Student: The target is a peptidyl-prolyl cis-trans isomerase from a candidate division Zixibacteria bacterium.

Target sequence: MNVDCHYTLWLADSTGLVKGDKIDSSHDRPGSFKCQIGVRLILGWSEGMIGMKEGGTRRLLVPWKLGYGERGAGGAIPGKTNLIFEIDFLKAM

Starting nanobody: QVQLQESGGGLVQAGGSLRLSCTYSGQTYSITAVGWFRQAPGKERETVATIMRANGYTQYADAVKGRFTISRDNAKDTVYLEMNSLKPEDTAVYYCASMKISPYVDPDINWGQGTQVTVSS

A model of the two together, with the target as the first chain:
């Protein structure tokens, strides 16, 4: 399933419940984020977007095991970092 | 697409210092982080230091903590690596890279050409 959305990403604290630093947002770039569910996305996204409806907004609490794992991302995000996303589902495509 | 160019490499005595520069251009609004990586002969490329574009948050490899400092000048689209107390084991080709970190598992990475740093004893 192909989707069109916006998102914002924060690092979360060790509990996974409290937003830390904002890392990325599609709102800060031209256009929206278009992706295919289950294709190269972190597991927290592929699982967390199931059942979203057009025009809906969902907050995802992504434990690090469903995020970038023990390895982290590019050396810039440490391993075992919990994440929080907020996703605006624009439409299914 | 992002293009990166390193400069400042060279030969230095152990205990000395160097400052590397990396200038980047192109679609720079897509960059989430910029970093320095290095590869010594016969070894895998490894992360040295990274800096997040939005908030300036830094990460360092354990081997360089306290000796190396990454910084940025957003007005010049430039990232620096100040290398102090250099050791022969710091000898490597140093690469600058830009990274787009996103909901995808793997970041999109663009690499510079590399600059040689050689630390003599």
């Amino acid at each position: 399933m192909n989707v069109d959305c916006h998102y914002t990403l924060w690092l979360a604290d060790s509990t996974g419940l409290v937003k830390g630093d904002k890392i990325d947002s599609s709102h800060d770039r031209p256009g929206s984020f278009k992706c295919q569910i289950g294709v190269r996305l972190i597991l927290g996204w592929s699982e967390g977007m199931i059942g979203m409806k057009e025009g809906g907004t969902r907050r995802l609490l992504v434990p690090w095991k469903l995020g970038y794992g023990e390895r982290g991302a590019g050396g810039a995000i440490p391993g075992k970092t919990n994440l929080i996303f907020e996703i605006d589902f624009l439409k299914a495509m | 697409q992002v293009q990166l160019q390193e400069s400042g490499g060279g030969l230095v005595q152990a205990g000395g210092s160097l400052r590397l520069s990396c200038t980047y251009s192109g679609q720079t609004y897509s960059i989430t982080a910029v970093g320095w990586f290095r590869q010594a002969p016969g070894k895998e490329r490894e992360t040295v230091a990274t800096i997040m574009r939005a908030n300036g948050y830094t990460q360092y490899a354990d081997a360089v903590k306290g000796r190396f400092t990454i910084s940025r000048d957003n007005a010049k689209d430039t990232v620096y690596l100040e290398m102090n107390s250099l050791k022969p084991e710091d000898t490597a080709v140093y690469y600058c890279a830009s990274m787009k970190i996103s909901p995808y598992v793997d970041p999109d990475i663009n690499w510079g050409q590399g600059t040689q740093v050689t630390v003599s004893s």

Tutor: Every structure and effect here comes from a prediction, and none is confirmed by experiment.

Student: Numbering sequentially along each chain, what does Q59M+P103W+Y104D do to the nanobody?

Tutor: It brings a large predicted loss, with no reliable binding pose. In the parent, CDR2's Gln59 touches target Pro78. In CDR3, Pro103 nestles among target Tyr7, Phe33, Trp45 and Phe85, while Tyr104 lies against target Phe33, Arg40 and Leu41. Bulk and charge may both suit this greasy region poorly, but the mutations can't be judged separately.

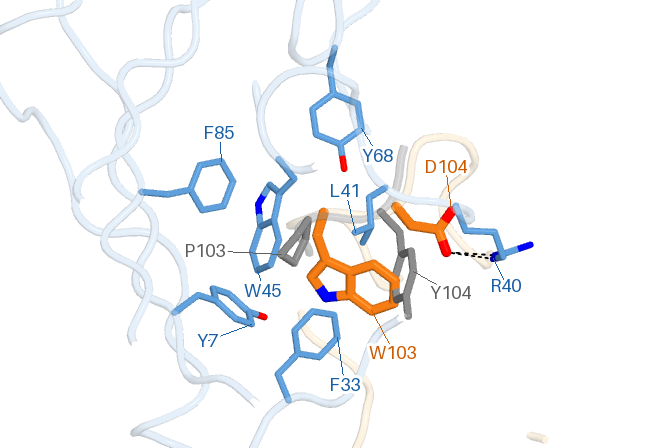
P103W+Y104D near target Tyr7, Phe33, Arg40 and Trp45, with old side chains gray, new ones orange and target residues blue. Each close-up shows one of several predicted models, with close polar atoms joined by dashes; the text follows the consensus of the predictions, so the two can differ.

Student: What about A54I in CDR2?

Tutor: The modelled interface improves. Binder Ala54 only grazes target Lys22, whereas isoleucine reaches target Ile23, probably adding useful hydrophobic contact. This variant becomes the parent.

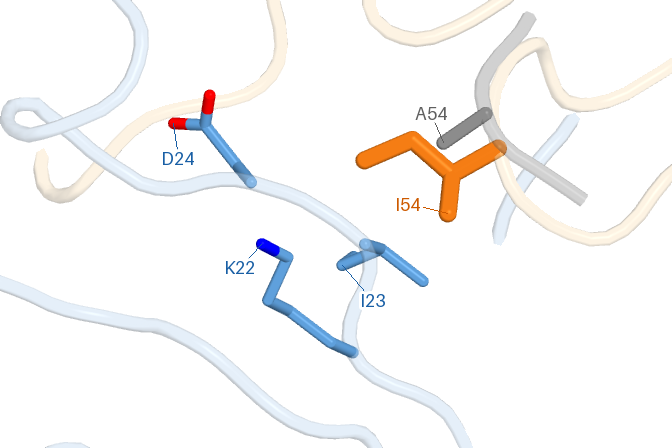
A54I beside target Lys22, Ile23 and Asp24.

Student: And Y104F?

Tutor: It ranks worse. The ring still meets target Phe33, Arg40 and Leu41, and the backbone gains a hydrogen bond to target Tyr68. Elsewhere, though, binder Ile54 leaves target Ile23, and binder Ile101 leaves target Ile77. The contacts don't show why removing the hydroxyl should matter.

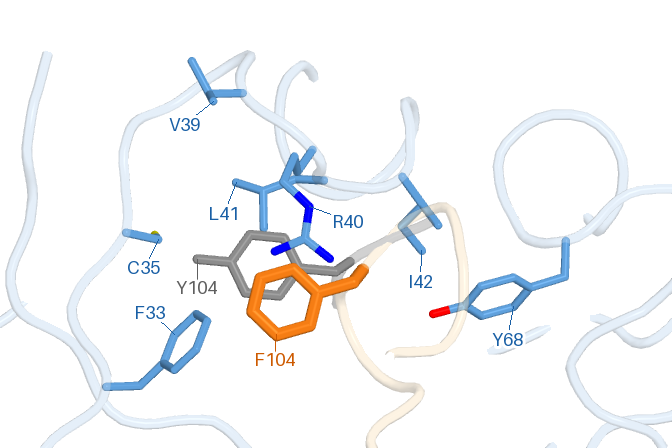
Y104F with target Phe33, Arg40, Leu41 and Tyr68.

Student: How does D106N in CDR3 fare?

Tutor: Predicted binding is much weaker. Binder Asp106 forms a salt bridge with target Arg71, while asparagine, similar in shape but neutral, finds no lasting partner. New hydrogen bonds from binder Ile101 and Ser102 don't compensate, which suggests that the charge pair is important.

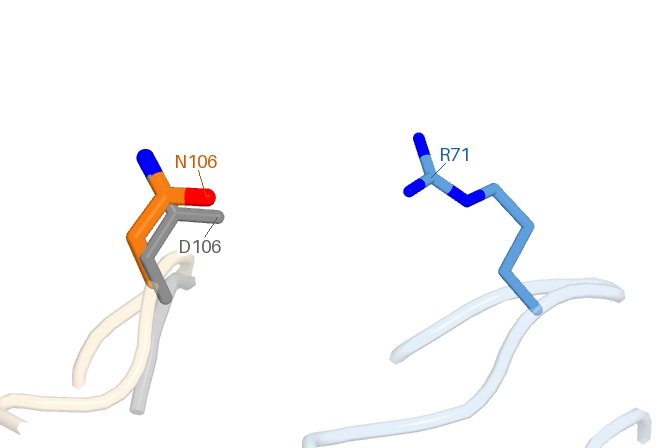
D106N beside target Arg71.

Student: What happens with Q59N+P103F+Y104M?

Tutor: It comes out far behind in the prediction, without a dependable pose. The mutations shorten binder residue 59, which touches target Ala76 and Pro78, enlarge the proline in the aromatic pocket and remove the neighboring tyrosine ring. Hydrophobic side chains at 103 and 104 may not be enough without the right shape.

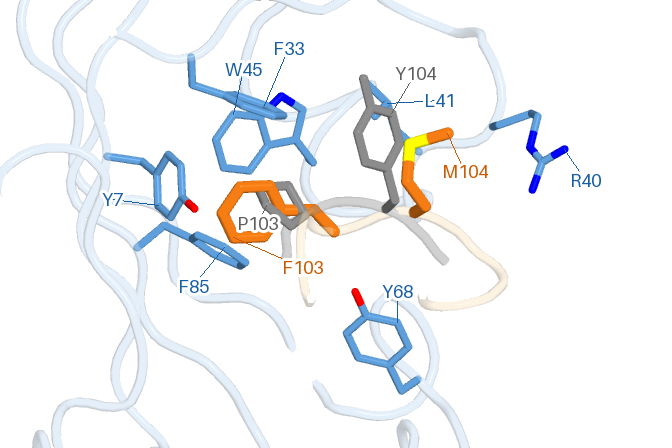
P103F+Y104M among target Tyr7, Phe33, Leu41, Trp45 and Phe85.

Student: And Y104G alone?

Tutor: The modelled interface deteriorates sharply, and no pose is convincing. Glycine has no side chain to cover target Phe33, Arg40 and Leu41, and it makes the loop more flexible. Since this is a single mutation, it points to binder Tyr104 as an anchor.

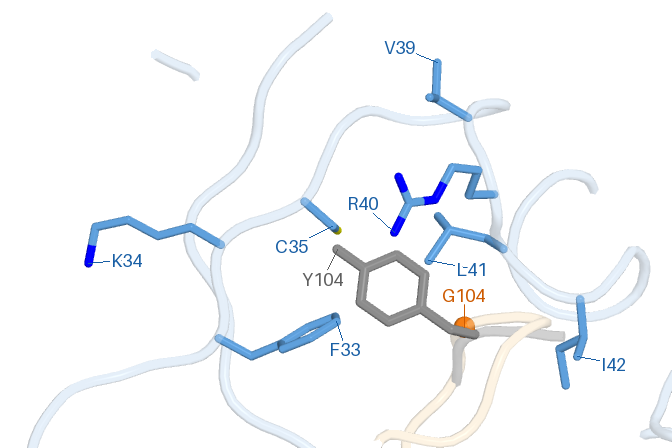
Y104G near target Phe33, Arg40 and Leu41.

Student: What does Y29R+I101N+V105L give?

Tutor: A large predicted loss, with the binder's placement uncertain. In the parent, CDR1's Tyr29 rests on target Arg29 and Pro30, and binder Ile101 on target Tyr68, Ala73 and Ile77. Binder Val105 touches target Leu41 and Ile42 and pairs its backbone with that of target Arg40. Charge repulsion at 29, polarity at 101 or crowding at 105 could each contribute.

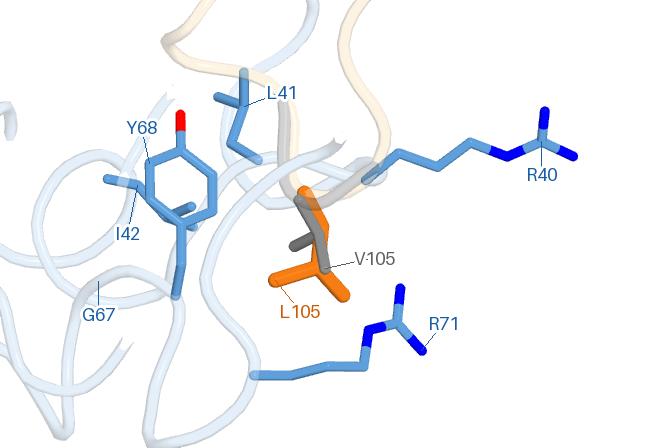
V105L with target Arg40, Leu41 and Ile42.

Student: How about I101V+Y104Q+D106Y?

Tutor: That ranks far worse and yields no trustworthy pose. It trims the binder side chain facing target Ala73 and Ile77, removes the ring on target Phe33 and takes away the charge paired with target Arg71. The latter two changes echo the single mutations at 104 and 106, so valine itself may be blameless.

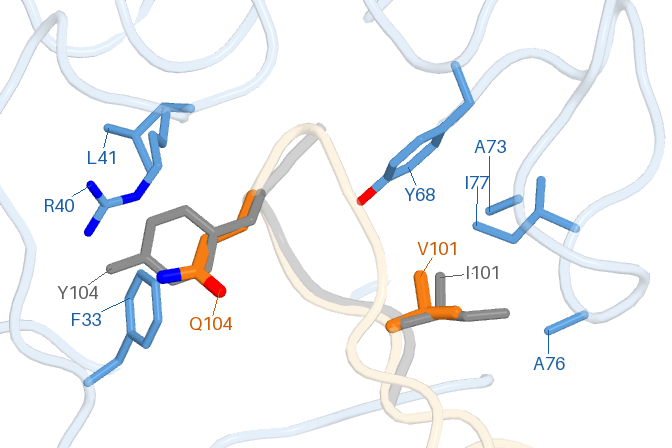
Y104Q+I101V near target Phe33, Arg40, Leu41, Ala73 and Ile77.

Student: What is the effect of V105E?

Tutor: Predicted binding is weaker. Glutamate keeps the backbone hydrogen bond to target Arg40 and still touches target Ile42, but it trades contact with target Leu41 for contact with Arg40, forming no salt bridge. Binder Ser102 also loses its backbone bond to target Tyr68. A small nonpolar side chain seems to fit better here.

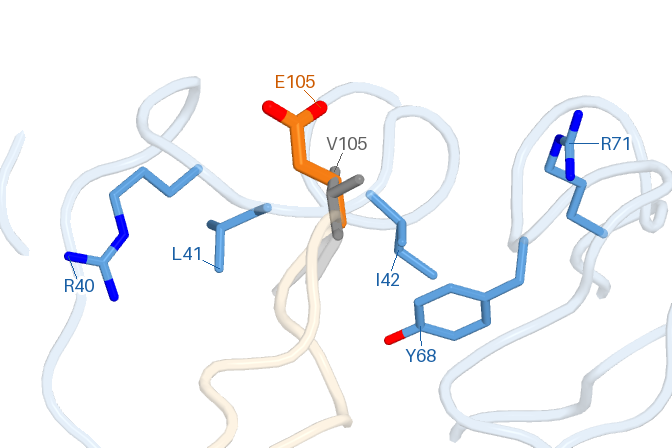
V105E beside target Arg40, Leu41, Ile42 and Arg71.

Student: And Y29S+M52V+N55S, across CDR1 and CDR2?

Tutor: It comes out ahead in the prediction and becomes the parent. Binder Ser29 gives up most of the tyrosine's contact, and Val52 keeps target Ile23 while releasing Ala76. Binder Ser55 hydrogen-bonds to the backbone of target Lys22, where asparagine leaned on target Asp21.

Binder Tyr57 now reaches target Leu11 and Ile23, although binder Ile54 leaves Ile23, and binder Lys100 no longer sits near the like-charged target Arg29. Smaller side chains may let the loops settle differently, but no single mutation can take the credit.

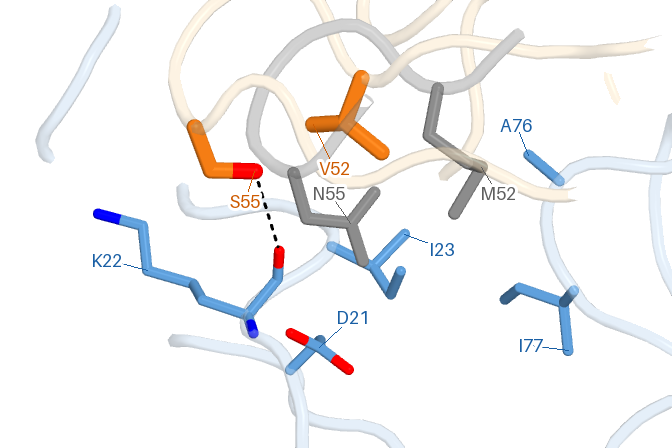
M52V+N55S with target Asp21, Lys22, Ile23 and Ala76.

Student: What does Y57G do?

Tutor: The prediction is essentially unchanged, so the parent stays. The binder loses the ring's contacts with target Leu11, Asp21 and Ile23, and glycine only brushes Asp21. Meanwhile binder Ser55 hydrogen-bonds to Asp21, and binder Gln59 and Ile101 pick up target Ala76 and Ile77, perhaps making up the difference.

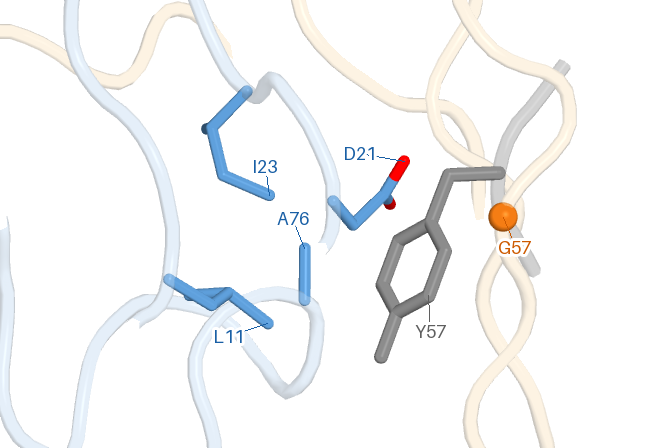
Y57G near target Leu11, Asp21 and Ile23.

Student: How does S102F+Y104W+P107I turn out?

Tutor: The modelled interface deteriorates badly. Binder Phe102 spreads over target Leu9, Ile23, Asp24 and Ile77, and its backbone bonds to target Tyr7 in place of Tyr68. Binder Trp104 keeps the tyrosine's partners, and binder Ile107 presses on target Ala73, which proline scarcely reached. Yet the salt bridge from binder Asp106 to target Arg71 disappears. The added bulk may shift CDR3 at a cost that extra packing can't repay.

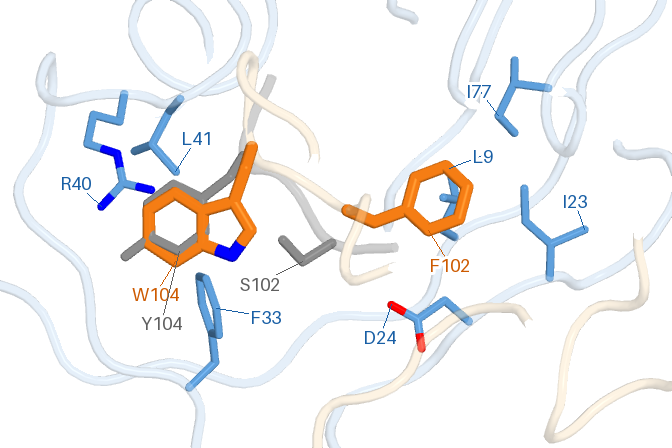
Y104W+S102F with target Leu9, Ile23, Phe33, Leu41 and Ile77.

Student: What about M99I+S102T+I109F?

Tutor: This is a predicted gain, and it becomes the parent. Binder Ile99 keeps methionine's contact with target Gly74, and binder Thr102 keeps serine's backbone bond to target Tyr68. Binder Phe109 lands on Gly74, whereas isoleucine had no consistent contact. Binder Pro107 joins it there, and binder Ile101 regains target Ile77. Glycine leaves its backbone exposed, so covering it plausibly helps, though the individual contributions are unknown.

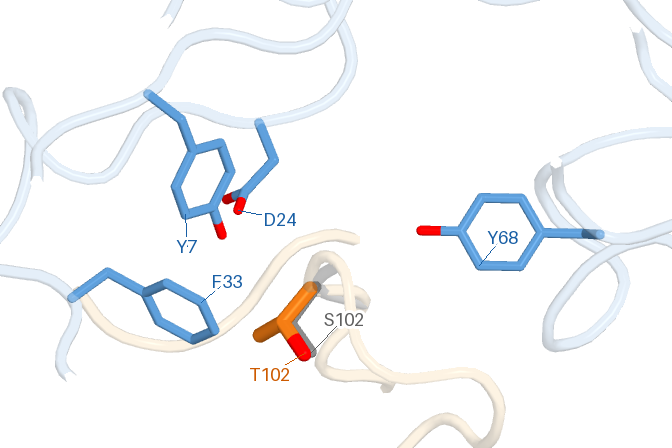
S102T near target Tyr7, Asp24, Phe33 and Tyr68.

Student: And T50I in CDR2?

Tutor: It ranks worse. Isoleucine still touches target Gly75 and Ala76, but lacks the hydroxyl with which threonine can hydrogen-bond to the Gly75 backbone. Binder Tyr57 and Gln59 also slip off target Pro78. That bond probably helps position the binder against this loop.

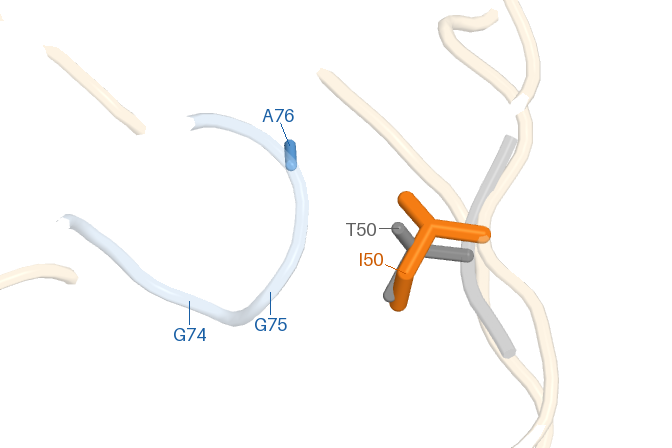
T50I beside target Gly74, Gly75 and Ala76.

Student: What does S29M change?

Tutor: The predicted ranking stays about level, and the parent is kept. Like serine, methionine only skims target Asp28 and Arg29, so this CDR1 position appears peripheral in this parent.

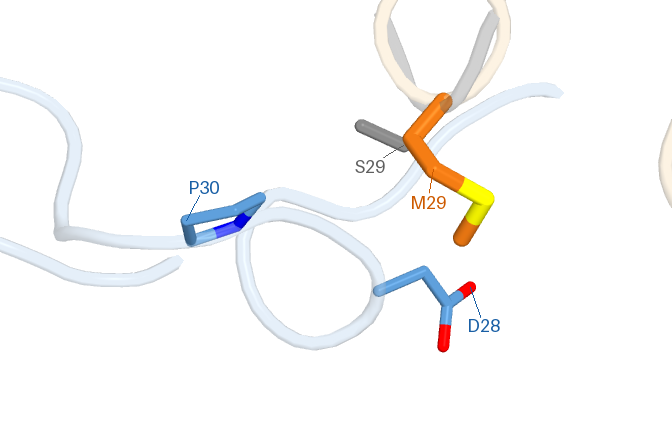
S29M near target Asp28 and Pro30.

Student: How about I99F?

Tutor: Predicted binding is far weaker. Phenylalanine keeps target Gly74 and adds Ala76, but binder Pro107 and Phe109 both lose their hold on Gly74. The ring seems to crowd out its neighbors in a space that accepts methionine or isoleucine.

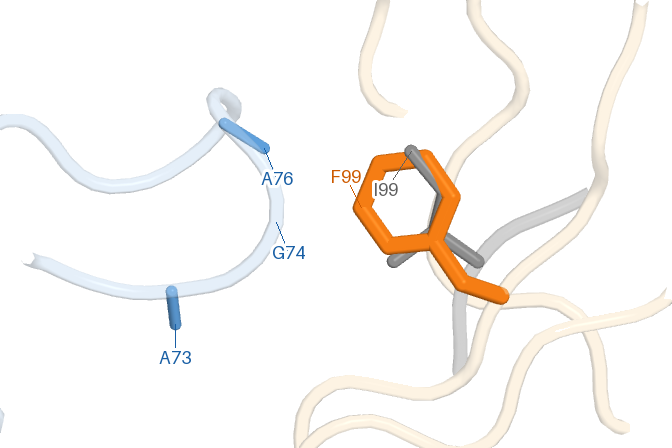
I99F with target Ala73, Gly74 and Ala76.

Student: And P103F+Y104W+D106V?

Tutor: It falls far behind in the prediction, with no credible pose. It puts larger rings at the binder positions facing target Tyr7, Phe33 and Trp45, and removes the charge opposite target Arg71. Losing that charge is costly by itself, so the rings' share is unclear.

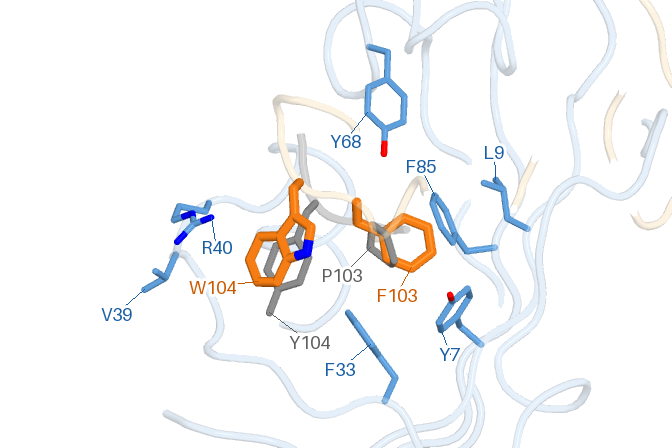
P103F+Y104W among target Tyr7, Phe33, Arg40 and Tyr68.

Student: Which design is best overall?

Tutor: The one carrying A54I, Y29S+M52V+N55S and M99I+S102T+I109F. It ranks far better than the start, and its interface is predicted with confidence.

Final nanobody: QVQLQESGGGLVQAGGSLRLSCTYSGQTSSITAVGWFRQAPGKERETVATIVRISGYTQYADAVKGRFTISRDNAKDTVYLEMNSLKPEDTAVYYCASIKITPYVDPDFNWGQGTQVTVSS

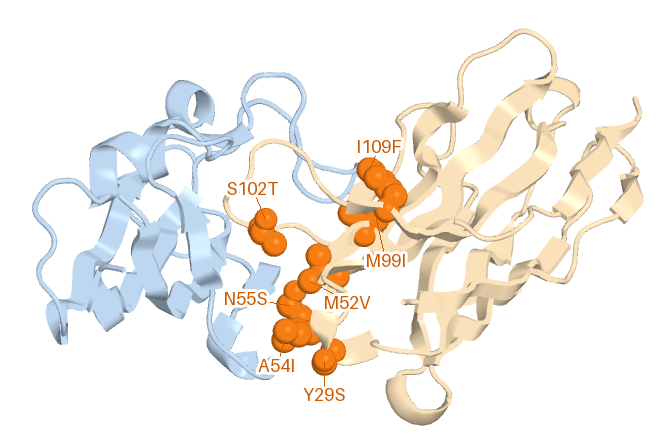
The final complex, with the target pale blue, the binder pale orange and side chains that differ from the start as orange spheres.

Student: So what does this target want from a binder?

Tutor: The predictions favor keeping the core of CDR3. That means Pro103 in the target's aromatic pocket, Tyr104 against target Phe33, Arg40 and Leu41, a small nonpolar Val105, and a negative Asp106 opposite target Arg71. Binder residues 102, 103 and 105 also make backbone hydrogen bonds to target Tyr68, Ile42 and Arg40, respectively. The case for proline is less direct, since it is only ever replaced alongside other mutations.

Around that core, they favor Thr50's hydrogen bond to target Gly75 and nonpolar cover for the same loop from binder Ile99, Ile101 and Phe109. In CDR2, they favor Ile54 and, as part of a combination, the compact Val52 and Ser55 near target Lys22 and Ile23. Binder positions 29 and 57 look tolerant.

They disfavor neutralizing binder residue 106, replacing the tyrosine at 104, and putting glutamate at 105, isoleucine at 50 or phenylalanine at 99. Combinations with large rings at 102 or 103 also rank poorly, and added packing tends not to pay when it disturbs the contacts already holding the loops in place.